Student: A cysteine sits near the start of a helix in this site on our target, a bacterial thioredoxin-dependent peroxiredoxin.

The target sequence is: MGLQQGKTAPDFELKDQDGEKFHLASELKKGPVVLFFYPADFTPGCTAEACSFRDSYEQFTDAGAIVAGISTDSANSHRKFASKYRLPFTLLSDTGGAVARKFAVGRRLMGLLPGRETFVIDRNGMVRLNFNSMGPKGHVRTALQIVRELKGD

The starting minibinder, 64 residues long, is: SDDERLKAFIMGAVILLFKGIIDDEDSFLLVIVLAKAAGLKFGNEEIVERYDKYYKEYEKKVNQ

Computed backbone of the complex, before any changes:
Amino acid sequence: MGLQQGKTAPDFELKDQDGEKFHLASELKKGPVVLFFYPADFTPGCTAEACSFRDSYEQFTDAGAIVAGISTDSANSHRKFASKYRLPFTLLSDTGGAVARKFAVGRRLMGLLPGRETFVIDRNGMVRLNFNSMGPKGHVRTALQIVRELKGD
Amino acid sequence: SDDERLKAFIMGAVILLFKGIIDDEDSFLLVIVLAKAAGLKFGNEEIVERYDKYYKEYEKKVNQ
């Protein structure tokens, strides 16, 4: 079970698929961040999850949220993945899994890979959602609900 | 060959899947992890494509 609701999200800096810096604290100044960890690019479950976030992307941006996916894949893999599935959001390369460990993301495959887990982090850096259910559509719907509630605040 | 090694990893993972030992998402992830550990230069997209090919061949064989 990952970092619990009500805890302060650890800061980090990673590069996206274009080699551009993503610094969590800086991004939180722009709005809440929806951060979804997934095991690997191109696998059917991860593809379905990414596409579900894509299909709701305008709803997230309309609510003022920044959407970012994280896996241990390289920036080149992320670029290909985003191009193939027309993913409009940032994909972050957590090579070695250090950020997943900071977020205490659950492990898959007897500990060899970080699992699937979605966090919503408000502009103060507080975790408002930690969702680790199996189904990718549950991650999107639940995250969107929380982001909309934050906007209403 | 690297092609033969990848096929062996995939067939191993598919057999484990059909035995109910791992689920389908873990079978893909297992192949990706093994290929990287062995130093194979296949990207995830190609691994998934070859996995689908060999999964279908195995499924047909066991359904005869």
């Amino acid at each position: 079970m990952g970092l619990q609701q009500g805890k302060t999200a650890p800061d980090f800096e990673l590069k996206d698929q274009d080699g551009e810096k993503f610094h969590l604290a800086s991004e939180l100044k722009k709005g809440p961040v929806v951060l979804f960890f997934y095991p690997a690019d191109f696998t059917p479950g991860c593809t379905a999850e990414a596409c579900s976030f894509r299909d709701s992307y305008e709803q997230f941006t309309d609510a003022g949220a920044i959407v970012a996916g994280i896996s241990t894949d390289s920036a080149n893999s992320h670029r290909k993945f985003a191009s193939k599935y027309r993913l409009p959001f940032t994909l972050l390369s957590d090579t070695g899994g250090a950020v997943a460990r900071k977020f205490a993301v659950g492990r898959r495959l007897m500990g060899l890979l970080p699992g699937r887990e979605t966090f919503v982090i408000d502009r103060n850096g507080m975790v408002r959602l930690n969702f680790n259910s199996m189904g990718p559509k549950g991650h999107v719907r639940t995250a969107l609900q929380i982001v909309r509630e934050l906007k209403g605040d | 060959s690297d092609d033969e090694r990848l096929k062996a990893f995939i067939m191993g993972a598919v057999i484990l899947l059909f035995k109910g030992i791992i689920d389908d998402e873990d079978s893909f992830l297992l192949v990706i992890v093994l290929a990287k550990a062995a130093g194979l230069k296949f990207g995830n997209e190609e691994i998934v494509e070859r996995y689908d090919k060999y999964y279908k061949e195995y499924e047909k064989k066991v359904n005869q």

How do they meet?

Tutor: Every structure and binding effect here is a computed prediction, not a measurement. The binder's second helix lies near that cysteine, Cys46, and against the target loop carrying Arg108 and Leu113. Its third helix covers the target's Phe42.

Student: Take V31A with Y55L, in the binder's second and third helices. Neither original residue steadily touches the target. Does the pair damage binding?

Tutor: It doesn't; predicted binding improves, and this mutant becomes the best design so far. The new residues make no steady contact either, so the effect is presumably indirect. Binder Glu25 trades its salt bridge with target Arg108 for hydrogen bonds to Thr43 and the backbone of Gly45 and Cys46.

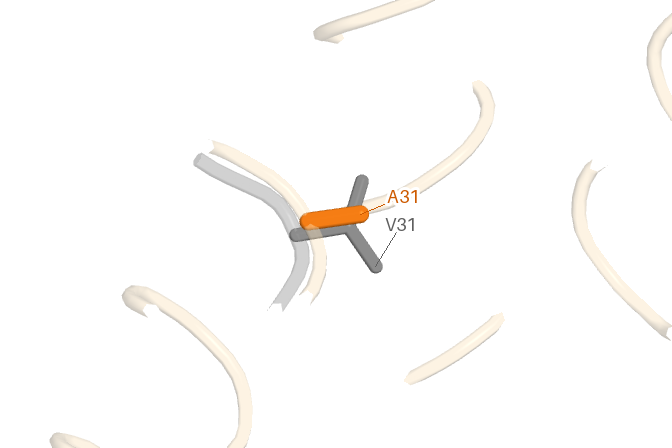
V31A is shown with the old side chain gray and the new one orange; target residues, blue in close-ups, are too distant to appear. In every panel, a dashed line is a polar contact in that particular model; the discussion ignores those that don't recur across predictions.

Student: Binder Phe28, in the second helix, rests on target Thr43 and Pro44. Is F28E tighter or looser than the best design so far?

Tutor: Looser, by prediction. Glutamate touches the same residues, but a charged group probably suits the proline's nonpolar face less than an aromatic ring does. Binder Glu25 also loses its new hydrogen bonds.

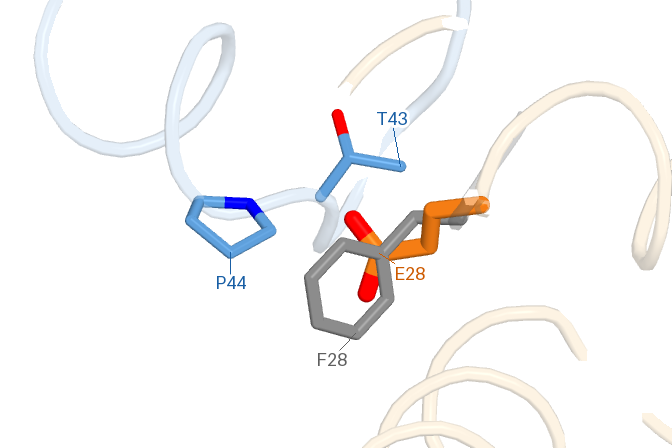
F28E is shown with target Thr43 and Pro44.

Student: Besides those hydrogen bonds, binder Glu25 pairs with target Arg116. Binder Glu45, in the third helix, touches target Phe42 and pairs with Lys84. Is E25D with E45R an improvement?

Tutor: No, it's a large predicted step backward, with no reliable bound arrangement. Aspartate may be too short, and arginine may repel Lys84, but their effects can't be separated.

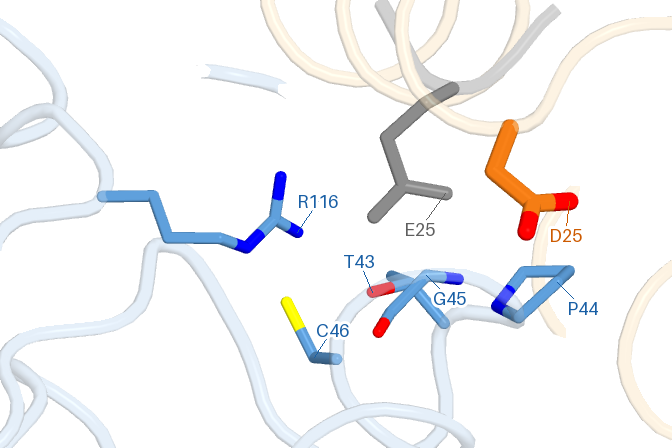
E25D is shown with target Thr43, Gly45, Cys46 and Arg116.

Student: Ser1 and Lys61, at opposite ends of the binder's chain, have no steady target contact. Does S1G with K61L improve binding?

Tutor: No, it makes predicted binding far worse. The mutant can't be placed on the target with confidence, and the contacts don't explain why.

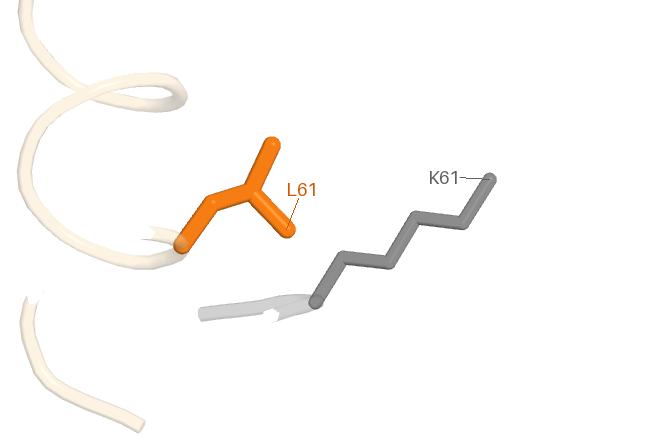
K61L is shown with the mutant laid onto the earlier design's pose and no target residue close enough to draw.

Student: Does E45V alone damage binding, given binder Glu45's contacts with target Phe42 and Lys84?

Tutor: It does; modelled binding suffers greatly. Valine still touches Phe42, but the Lys84 salt bridge disappears, as do binder Glu25's hydrogen bonds. This suggests that nonpolar contact can't substitute for the negative charge.

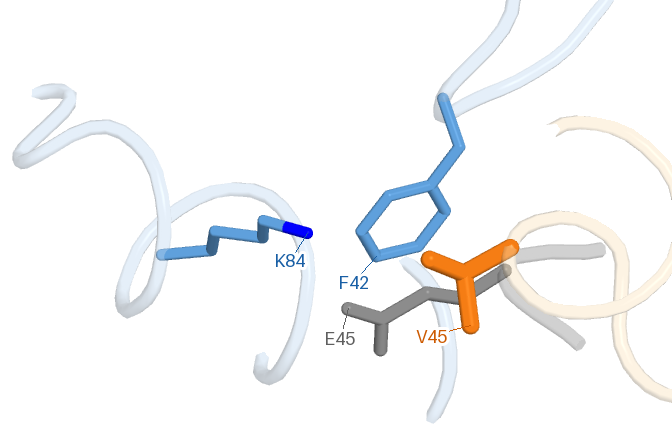
E45V is shown with target Phe42 and Lys84.

Student: Binder Val33, in the second helix, lies against target Leu112 and Leu113. Combine V33F with E25S, which replaces the glutamate beside target Cys46. Tighter or looser?

Tutor: Looser, in the model. Phenylalanine reaches target Ala40, Leu113 and Pro114, while serine holds no steady contact. Losing the glutamate's polar network is a plausible cause, though the bulky ring may contribute.

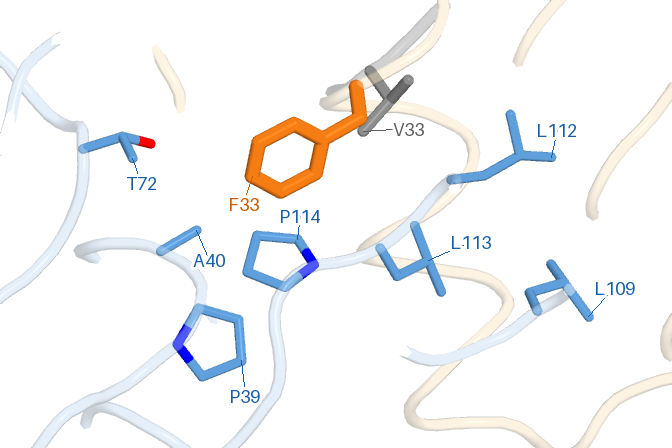
V33F is shown with target Ala40, Leu112, Leu113 and Pro114.

Student: Is F28Y, which adds a hydroxyl to the ring over target Thr43 and Pro44, an improvement?

Tutor: Yes, a predicted improvement, and it joins the best design so far. Tyrosine keeps the same partners, consistent with an aromatic ring suiting this patch, but the contacts don't explain its advantage. Binder Glu25 exchanges its hydrogen bonds for target Arg108, yet that also happens with F28E.

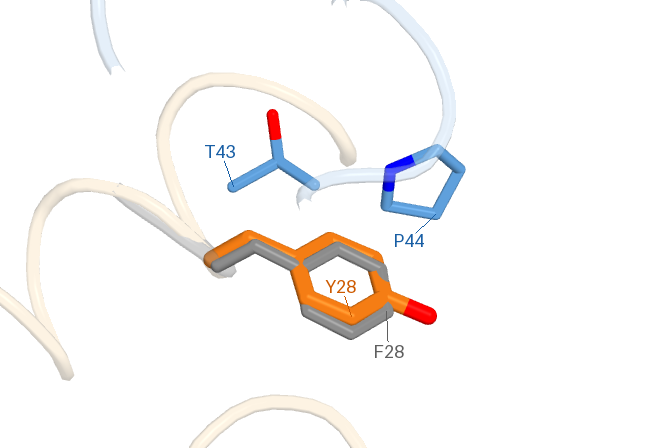
F28Y is shown with target Thr43 and Pro44.

Student: Binder Val14, in the first helix, has no steady target contact, while Asp23, in the following loop, pairs with target Arg108. Does V14I with D23T improve binding?

Tutor: No, it's predicted to be roughly neutral, so neither replacement is kept. Isoleucine finds no steady partner, and threonine only grazes Arg108. That salt bridge seems dispensable.

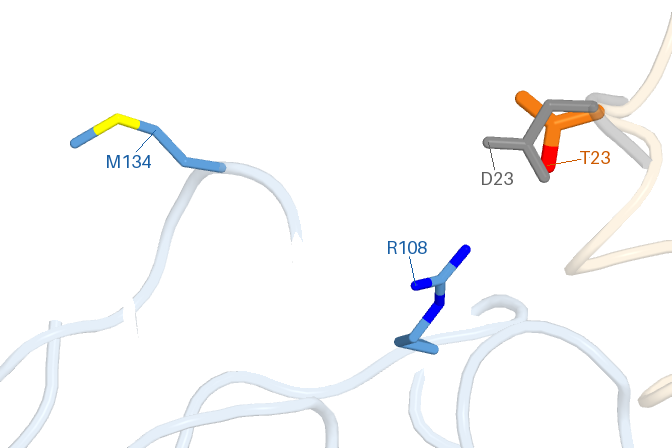
D23T is shown with target Arg108 and Met134.

Student: Y28F restores phenylalanine over target Thr43 and Pro44, and E45F replaces the acid beside target Phe42 and Lys84. Together, do they damage binding?

Tutor: They do; computed binding suffers badly, and no dependable complex emerges. The mutant undoes a favorable replacement and removes the charge facing Lys84, so both changes probably hurt.

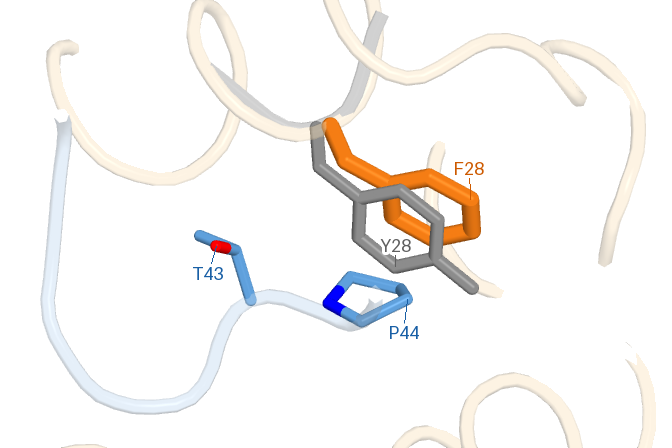
Y28F is shown with target Thr43 and Pro44.

Student: In the binder's second helix, Asp24 has no steady partner, and Val33 touches target Leu112 and Leu113. Is D24Q with V33I tighter or looser?

Tutor: Tighter, by prediction, and both enter the best design so far. Glutamine makes no steady contact, while isoleucine meets target Pro114. Binder Ile22 gains target Leu109, and binder Glu25 regains its hydrogen bonds as it and Asp23 release target Arg108. A slightly larger nonpolar side chain may seat the helix better, but neither replacement can take sole credit.

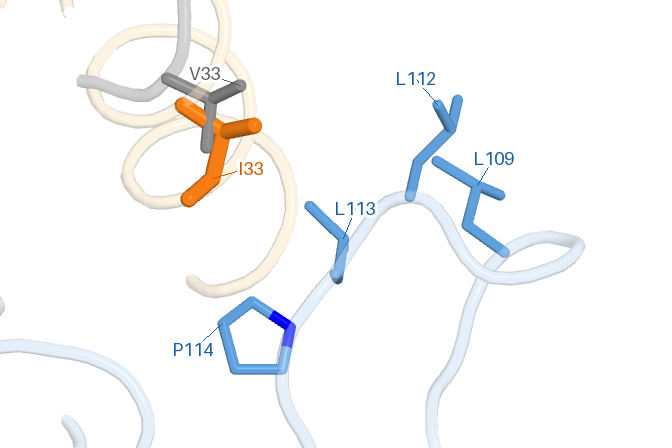
V33I is shown with target Leu109, Leu112, Leu113 and Pro114.

Student: E25L with E45N replaces the binder's acids facing target Arg116 and Lys84. Is that an improvement?

Tutor: No, it's a major step backward in the prediction, leaving the binder's placement uncertain. Neither side chain can form a salt bridge, and leucine's can't hydrogen bond, which likely weakens both anchors.

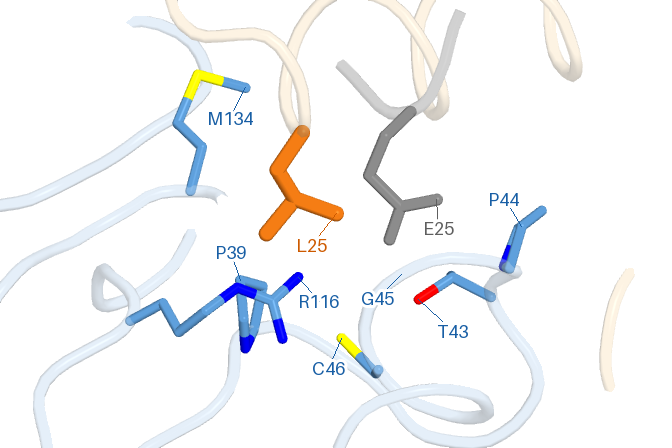
E25L is shown with target Thr43, Gly45, Cys46 and Arg116.

Student: Does E25T with Y28I improve binding? Those binder positions cover the target from Thr43 to Cys46.

Tutor: No, it makes expected binding much worse. Isoleucine still touches Thr43 and Pro44, but threonine lies against target Arg108 and makes none of the glutamate's bonds. It is probably too short, and losing the aromatic ring may add to the cost.

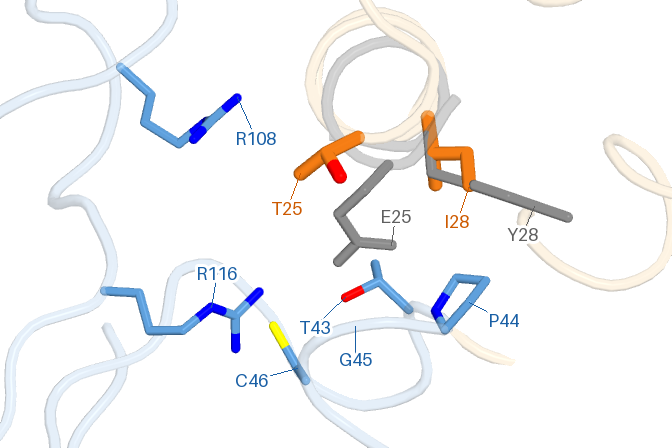
E25T and Y28I are shown with target Thr43, Pro44, Cys46, Arg108 and Arg116.

Student: Pair E25T with E45G instead, changing the residues that face target Cys46 and Arg116, and Phe42 and Lys84, respectively. Does that damage binding?

Tutor: It does; predicted binding suffers severely. Threonine only brushes target Arg108, and glycine scarcely reaches Phe42. The missing salt bridges and hydrogen bonds are likely causes, and glycine may also destabilize the third helix.

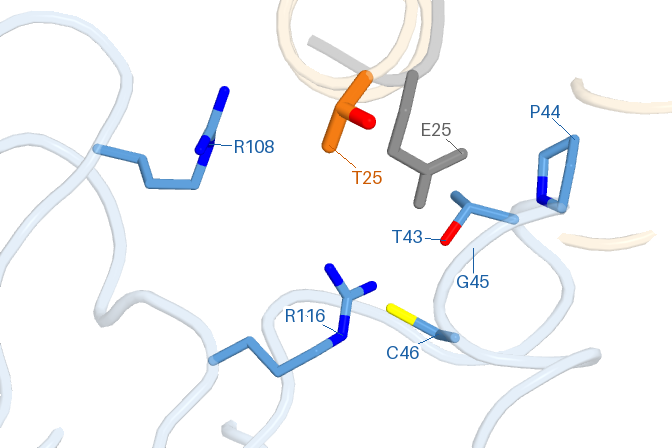
E25T is shown with target Thr43, Cys46, Arg108 and Arg116.

Student: Binder Asn44, in the third helix, touches target Phe42 and hydrogen bonds to Asp73 and the backbone of Asp41. Is N44H tighter or looser?

Tutor: Far looser, as modelled. Histidine keeps only the bond to Asp73. Binder Lys36 also loses its salt bridge to that aspartate, and binder Ile33 leaves target Pro114. The ring probably can't reproduce the compact amide's geometry.

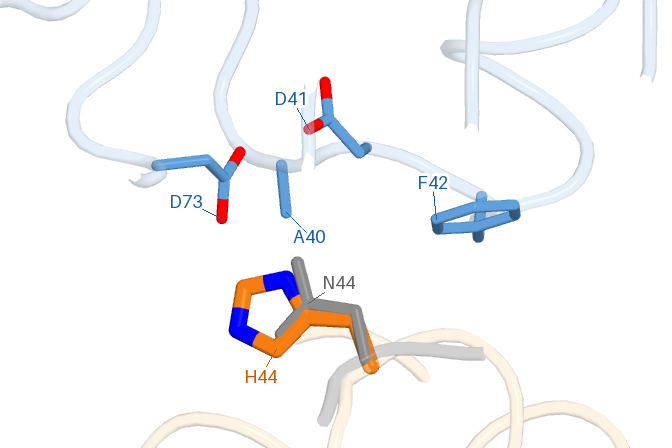
N44H is shown with target Ala40, Asp41, Phe42 and Asp73.

Student: Is N44M with E45F an improvement? The original pair touches target Phe42 and bonds with Asp41, Asp73 and Lys84.

Tutor: No, it's a large computed step backward. Both new residues touch Phe42, and phenylalanine also leans on Lys84, but the pair's polar bonds vanish. Nonpolar bulk apparently can't compensate.

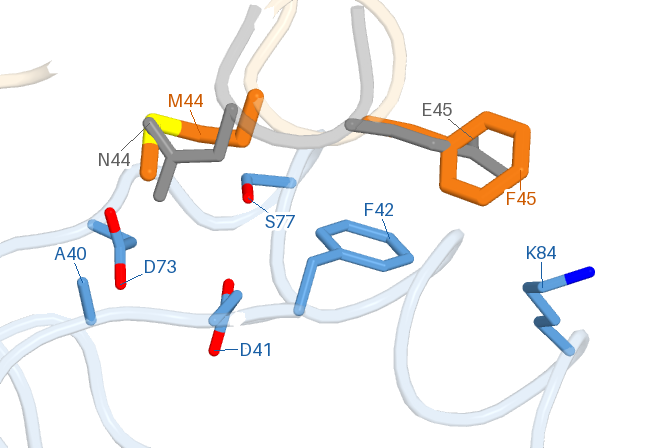
N44M and E45F are shown with target Asp41, Phe42, Asp73 and Lys84.

Student: Binder Leu29, in the second helix, sits among target Pro39, Thr43 and Leu113, a turn from the glutamate bonded to target Cys46. Does E25S with L29Y improve binding?

Tutor: No, it makes predicted binding worse. Tyrosine keeps leucine's partners, reaches Cys46 and hydrogen bonds to target Arg116, but serine has no steady contact. The tyrosine may replace only part of what the glutamate supplies.

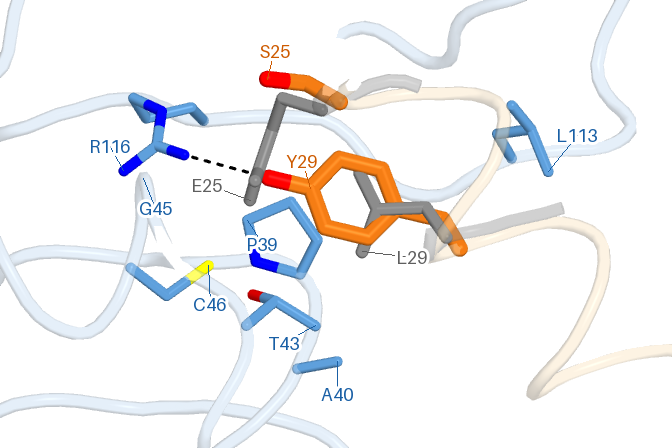
L29Y and E25S are shown with target Pro39, Thr43, Cys46, Leu113 and Arg116.

Student: Which design ranks highest overall?

Tutor: The one carrying D24Q, F28Y, V31A, V33I and Y55L, which has a confidently modelled interface and is predicted to bind far better than the start.

Its sequence is: SDDERLKAFIMGAVILLFKGIIDQEDSYLLAIILAKAAGLKFGNEEIVERYDKYLKEYEKKVNQ

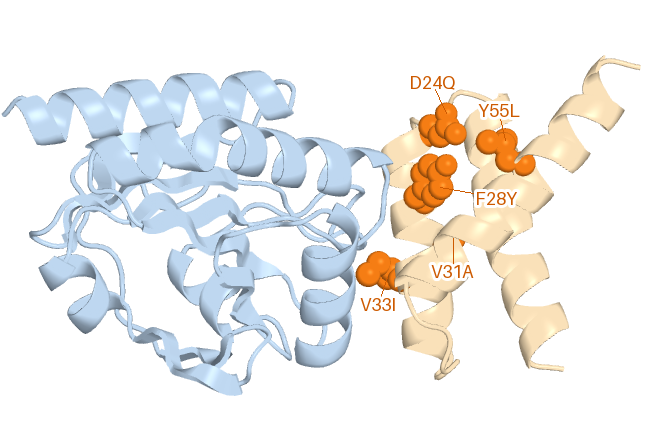
The final complex is shown with the target pale blue, the binder pale orange and side chains that differ from the start as orange spheres.

Student: What does this target want from a binder?

Tutor: The predictions favor polar anchors at binder positions 25, 44 and 45. Glu25 reaches target Thr43, Arg116 and the backbone of Gly45 and Cys46. Asn44 bonds to target Asp41 and Asp73, and Glu45 pairs with target Lys84. Single replacements support the choices at 44 and 45, whereas Glu25 is only ever changed alongside another residue.

Between those anchors, they favor an aromatic binder residue at 28, preferably tyrosine, over target Thr43 and Pro44. The top design also sets medium-sized nonpolar side chains against the target: Leu29 on Pro39 and Leu113, Ile33 on Pro114, and Val48 on Phe42.

They argue against shortening or neutralizing the anchoring glutamates, enlarging Asn44, or putting an acid at 28. Positions away from the interface deserve care too, since replacements there move predicted binding in both directions.